A phenylalanine on a helix of the target, an ABM domain-containing protein from Ligilactobacillus agilis, offered its ring to the second loop (CDR2) of a nanobody. The effects described here all came from comparing predicted structures of the complex, so structures and outcomes alike were computed rather than measured.

Target sequence: MILQIVTNKVKAGKVAAYLEAAKLFIADQKQVPGCTAARIYGNSKQDEVVIVSSWESEAAMTSQYANEAFLKHKDFMKPYFIGNETLILREIN

Starting nanobody, numbered sequentially along the chain: DVQLVESGGGLVQPGGSLRLSCAASGDTFGIPVMGWYRQAPGKQRELVATITSSGSTAYADSVKGRFTISRDNAKNTVYLQMNSLRPEDTAVYYCNAFVREGLDDYRNYWGQGTLVTVSS

That ring was the target's Phe76, and the nanobody met it with Thr50, Thr52, Ser56 and Ala58. From CDR1, Pro32 rested on the target's Leu24 and Val33 on its Lys72. In CDR3, Phe98 and Tyr106 covered the target's Leu24 and Ala27, Asn96 hydrogen-bonded to its Lys72, and Asn108 to both Lys72 and Asp28. Framework Arg45 formed a salt bridge with the target's Glu68. This design was the first template, the best so far on which each mutant was built.

The binder with T52V, S56R and R107H was predicted to outbind the template. In CDR2, Val52 replaced a hydroxyl with a methyl beside the target's Phe76, while Arg56 kept contact with the ring and added a hydrogen bond to the target's Tyr80. Position 107 in CDR3 only grazed the target's Gln31 either way, and the binder's Phe98 lost touch with Leu24. The CDR2 changes seemed the likelier cause, though none was isolated. All three were carried forward.

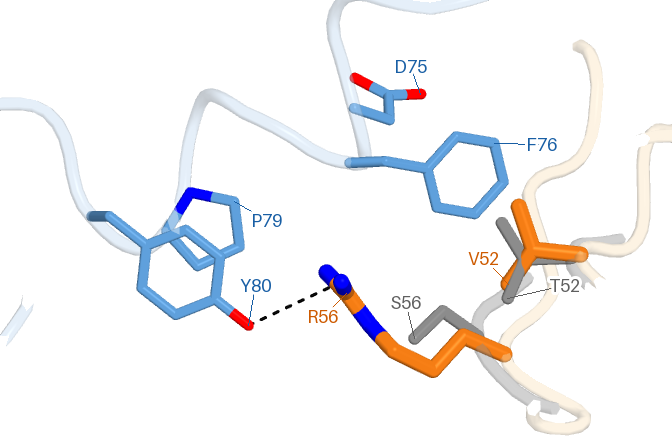
S56R and T52V, with old side chains in gray, new ones in orange and the target's Asp75, Phe76, Pro79 and Tyr80 in blue. In every panel, a dashed line is a polar contact in that particular model; the text follows the consensus of the predictions, so the two can differ.

Versus the template, the N96E mutant was probably a much weaker binder. Glu96 traded a hydrogen bond to the target's Lys72 for packing and a salt bridge, while the binder's Tyr106 slipped off Leu24. A salt bridge is not automatically a gain: the longer, charged side chain may have been costly to fit and strip of water. Asn96 stayed.

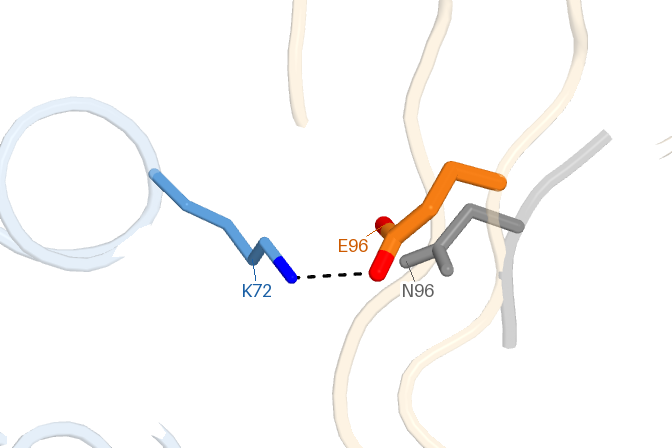
N96E beside the target's Lys72.

With V52L, the binder gripped the target better in the model. Both side chains lay against the target's Phe76, and the binder's Tyr106 lost its contact with Leu24. Leucine reaches farther than valine and plausibly covered the ring more snugly. This mutant became the template.

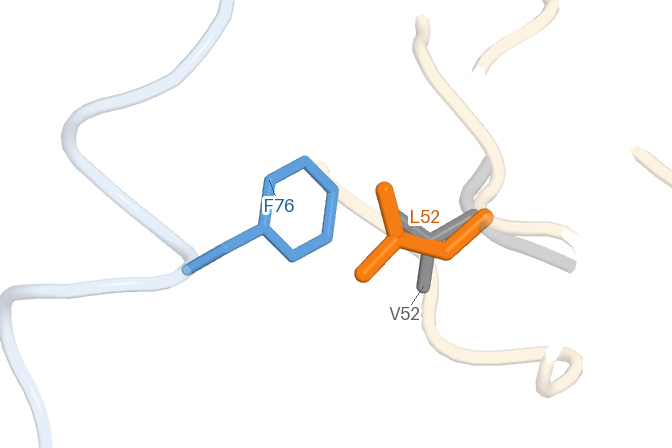
V52L beside the target's Phe76.

Once V33T, R56S and A58L were introduced, the predicted interaction weakened sharply, and the nanobody could no longer be placed reliably. Val33 had offered a nonpolar surface to the target's Lys72, Arg56 had bonded to Tyr80, and Ala58 had sat against Asp75 and Phe76. Added polarity, a lost bond or extra bulk could each have contributed. The template was kept.

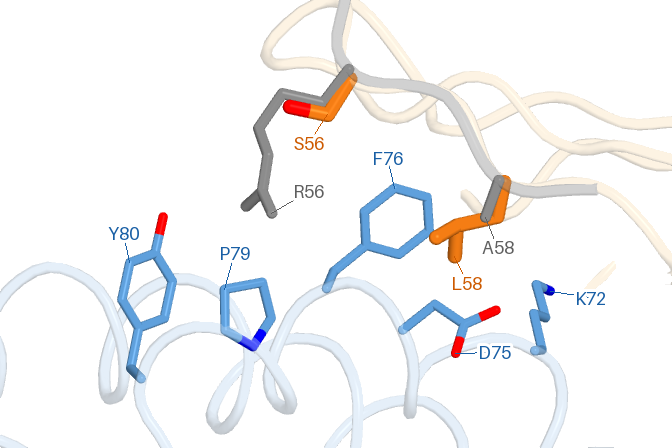
A58L and R56S, laid onto the template's pose, with the target's Lys72, Asp75, Phe76, Pro79 and Tyr80.

T50K was predicted to weaken binding greatly and was dropped. Thr50 had nestled against the target's Phe76, and the mutant had no dependable pose. A long, positive side chain was probably ill suited to a spot beside that ring and near the target's own Lys72.

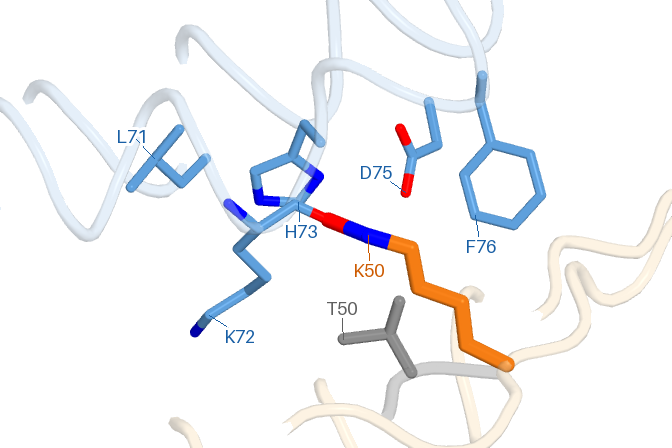
T50K among the target's Leu71, Lys72, His73, Asp75 and Phe76.

Given R56S, F98Y and N108D, the model expected greatly diminished binding and settled on no clear arrangement. Besides removing the arginine, this mutant added a hydroxyl to the ring lying on the target's Ala27 and Asp28. It also put an acid where Asn108 had bonded to Asp28 and Lys72. Repulsion from Asp28 was plausible, but the three effects could not be separated, and none of the substitutions was kept.

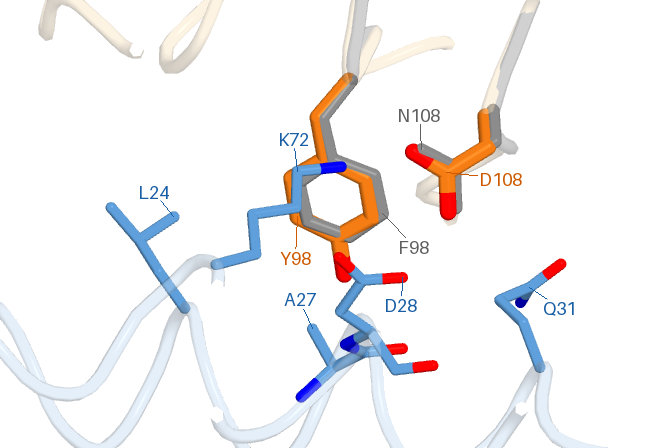
F98Y and N108D, laid onto the template's pose, with the target's Leu24, Ala27, Asp28, Gln31 and Lys72.

The binder with F98A was predicted to fall far short of the template, and its position on the target became uncertain. Alanine removed the ring that had covered the target's Ala27 and Asp28, probably leaving a hollow beneath CDR3. Phe98 was retained.

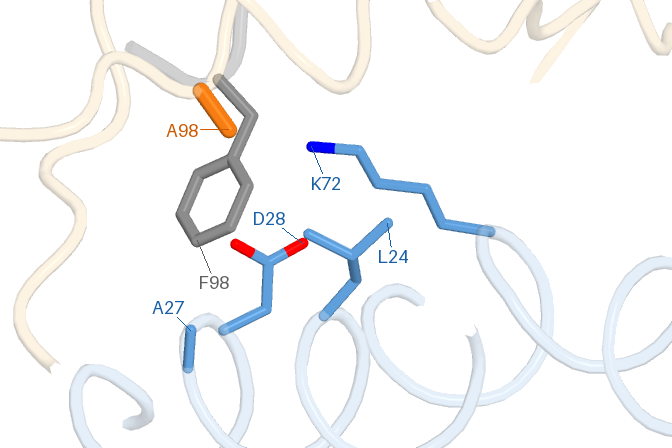
F98A with the target's Leu24, Ala27, Asp28 and Lys72.

Against the template, the A58V mutant was likely a far weaker binder. Valine touched the same target residues as alanine, Asp75 and Phe76, so the contacts alone did not explain the loss. The space may have fitted only a methyl group, which would also agree with the earlier mutant containing Leu58. Alanine stayed.

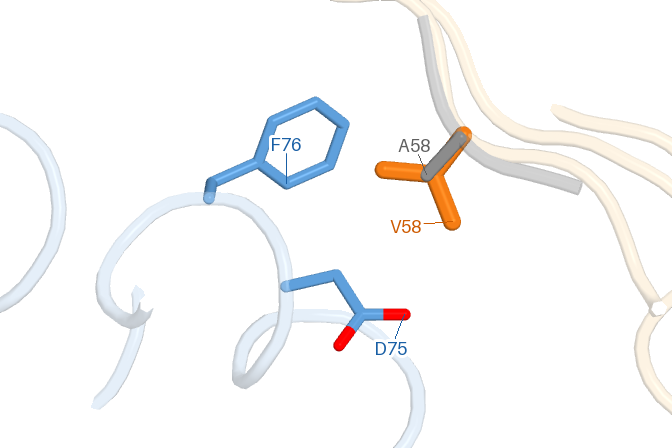
A58V beside the target's Asp75 and Phe76.

With T50I, L52F and T57Q, the modelled grip was much worse. Ile50 and Phe52 still met the target's Phe76 and also reached its Lys72 and Leu24, respectively, while position 57 remained peripheral. The binder's Arg56 gained a bond to the Asp75 backbone, and its Tyr106 regained Leu24. Despite these additions, two larger side chains may have crowded the ring. The template stood.

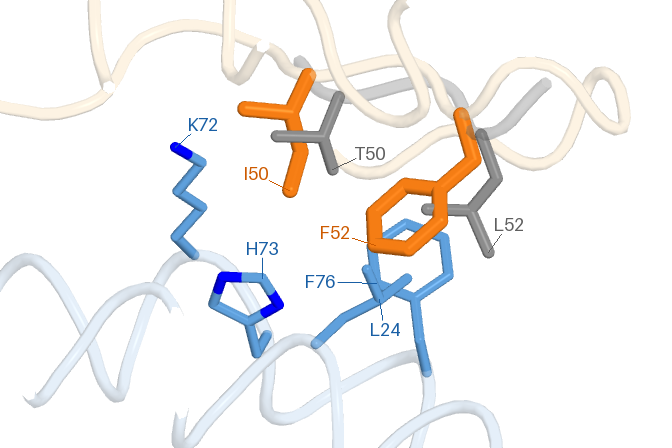
L52F and T50I with the target's Leu24, Lys72, His73 and Phe76.

After L52T, A58I and H107R were introduced, the computed interaction weakened drastically, leaving no trustworthy pose. Positions 52 and 107 returned to their starting residues, giving up the leucine on the target's Phe76, while isoleucine enlarged position 58. That bulk was a reasonable suspect in light of A58V, though it was not isolated. The mutant was set aside.

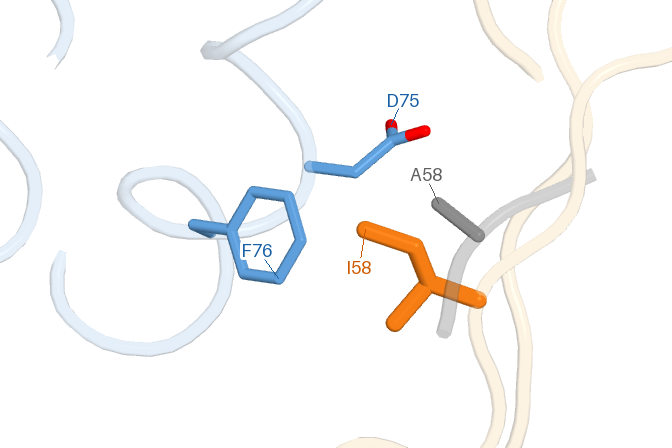
A58I beside the target's Asp75 and Phe76.

P32V was expected to weaken binding substantially and was not adopted. Valine kept proline's contact with the target's Leu24, and framework Leu47 newly touched the target's Leu71. The contacts gave no clear reason, but proline restricts the backbone and may have held CDR1 in a useful shape.

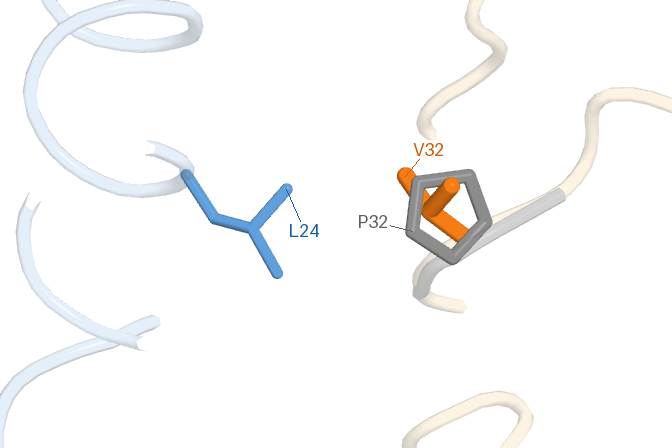
P32V beside the target's Leu24.

Given F29S, the model expected improved binding. Neither phenylalanine nor serine at this CDR1 position made a lasting contact with the target, so any benefit was presumably indirect, perhaps through the shape of the loop. Ser29 joined the template.

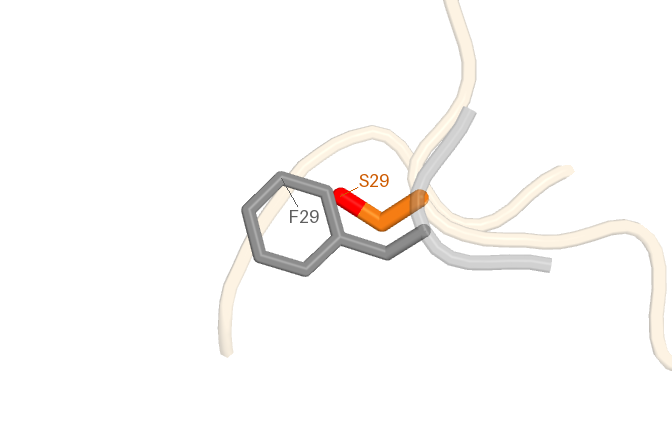
F29S, with no target residue near enough to be drawn.

The binder with L52F alone was predicted to underperform the template by a wide margin. Phe52 again spanned the target's Phe76 and Leu24. Elsewhere, the binder's Leu47 reached Leu71, its Thr50 reached Lys72, and its Arg56 bonded to the Asp75 backbone. These shifts suggested that the rigid ring forced the interface to readjust where leucine had simply fitted. Leu52 remained.

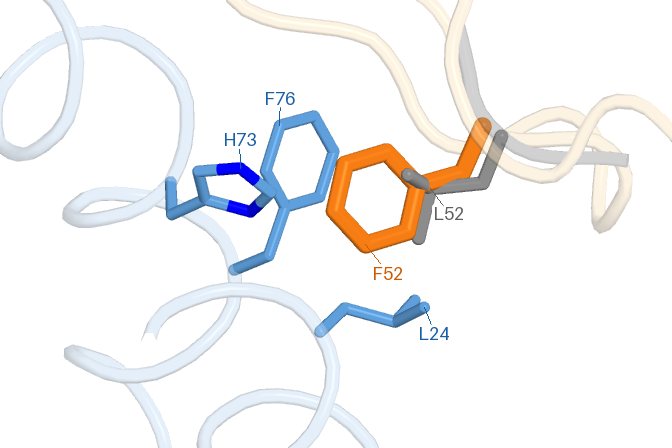
L52F with the target's Leu24, His73 and Phe76.

Compared with the template, the Y106F mutant was probably an equally good binder. The ring still lay on the target's Ala27, and the hydrogen bond to Gln31 survived, since it involved backbone rather than the hydroxyl. The hydroxyl therefore seemed dispensable, but with nothing gained, tyrosine stayed.

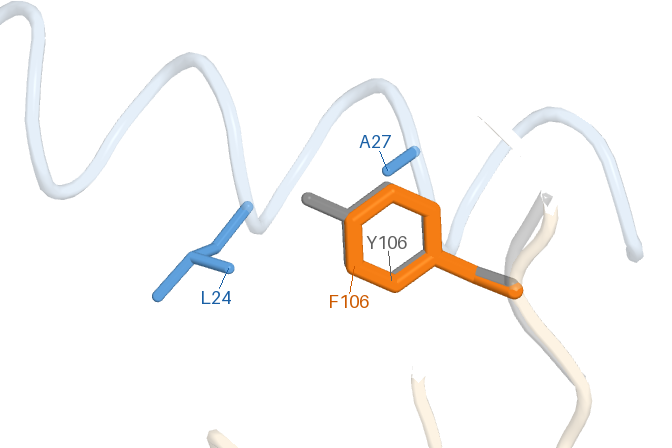
Y106F with the target's Leu24 and Ala27.

With T57R, the predicted grip was about the same. Threonine and arginine both merely brushed the target's Phe76, suggesting room for length and charge at this edge of CDR2. The template was unchanged.

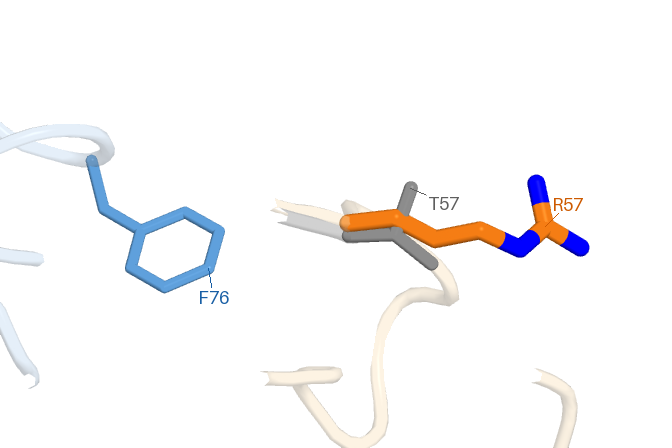
T57R near the target's Phe76.

Once L103D, D105N and H107R were introduced, the modelled interaction persisted essentially unaltered. CDR3 positions 103 and 105 stayed clear of the target, position 107 lost its faint touch on the target's Gln31, and the binder's Tyr106 recovered Leu24. These outlying positions apparently tolerated changes of charge, but the mutant was not taken forward.

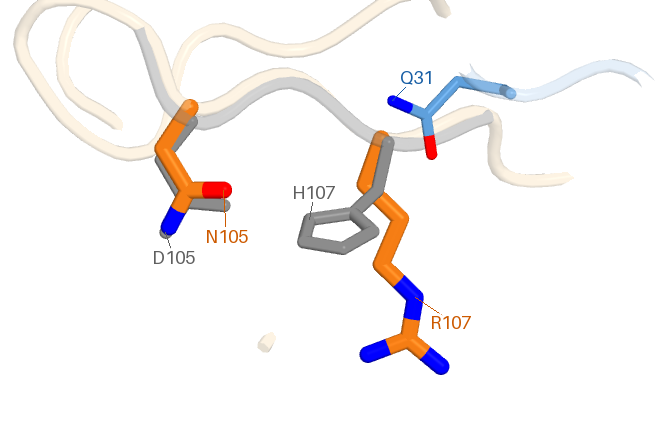
H107R and D105N near the target's Gln31.

P32L, T57I and N108Y together were predicted to weaken binding severely, and no convincing complex emerged. The mutant lost the proline on the target's Leu24 and put a bulky ring where Asn108 had bridged Asp28 and Lys72. Either change seemed a likelier cause than the peripheral T57I, though none was tested alone.

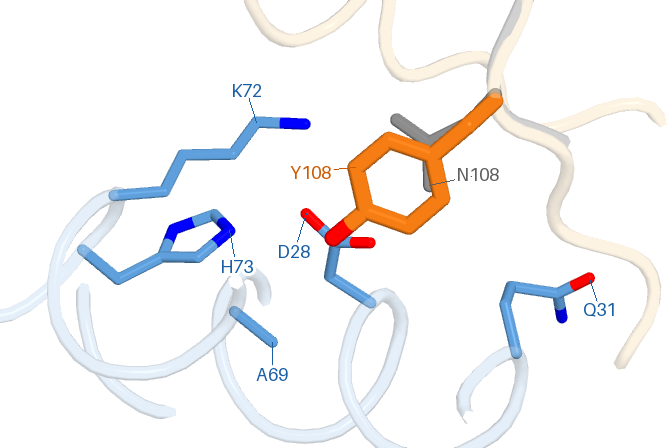
N108Y, laid onto the template's pose, with the target's Asp28, Gln31, Ala69, Lys72 and His73.

The best design overall was therefore the template carrying F29S, T52L, S56R and R107H, predicted to bind far better than the starting nanobody.

Final sequence: DVQLVESGGGLVQPGGSLRLSCAASGDTSGIPVMGWYRQAPGKQRELVATILSSGRTAYADSVKGRFTISRDNAKNTVYLQMNSLRPEDTAVYYCNAFVREGLDDYHNYWGQGTLVTVSS

In its confidently modelled interface, Arg56 lay along the target's Phe76 and hydrogen-bonded to that residue's backbone rather than to Tyr80. Framework Gln44 hydrogen-bonded to the target's Gln64.

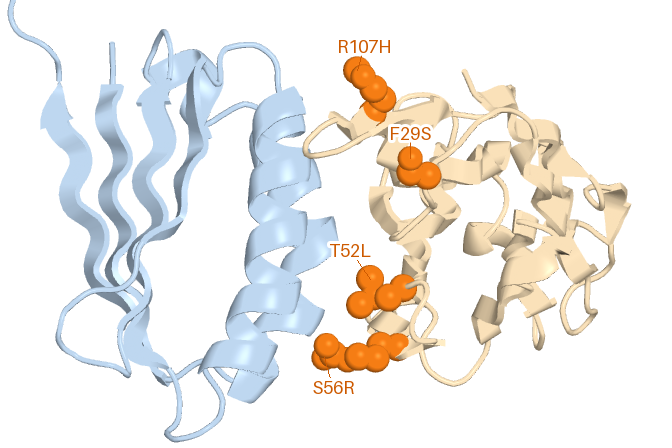
The final complex, with the target in pale blue, the binder in pale orange and the side chains that differ from the start as orange spheres.

The predictions favored a closely fitted CDR2 around the target's Phe76: a compact threonine at 50, a flexible nonpolar leucine at 52, a small alanine at 58 and probably arginine at 56. On the target's Leu24, Ala27 and Asp28, they favored proline at binder position 32 and a ring at 98, with either tyrosine or phenylalanine at 106. The target's Lys72 was best met by neutral asparagine at 96, supported by Val33 and Asn108, although those two were changed only in combinations. Framework Tyr37 and Arg45 met the target's Glu68 but were never varied. Serine was preferred to phenylalanine at 29, and positions 57, 103, 105 and 107 appeared permissive. The changes to avoid were lysine at 50, glutamate at 96, phenylalanine at 52, extra bulk at 58 and the loss of Pro32 or Phe98, even when a substitution brought new contacts.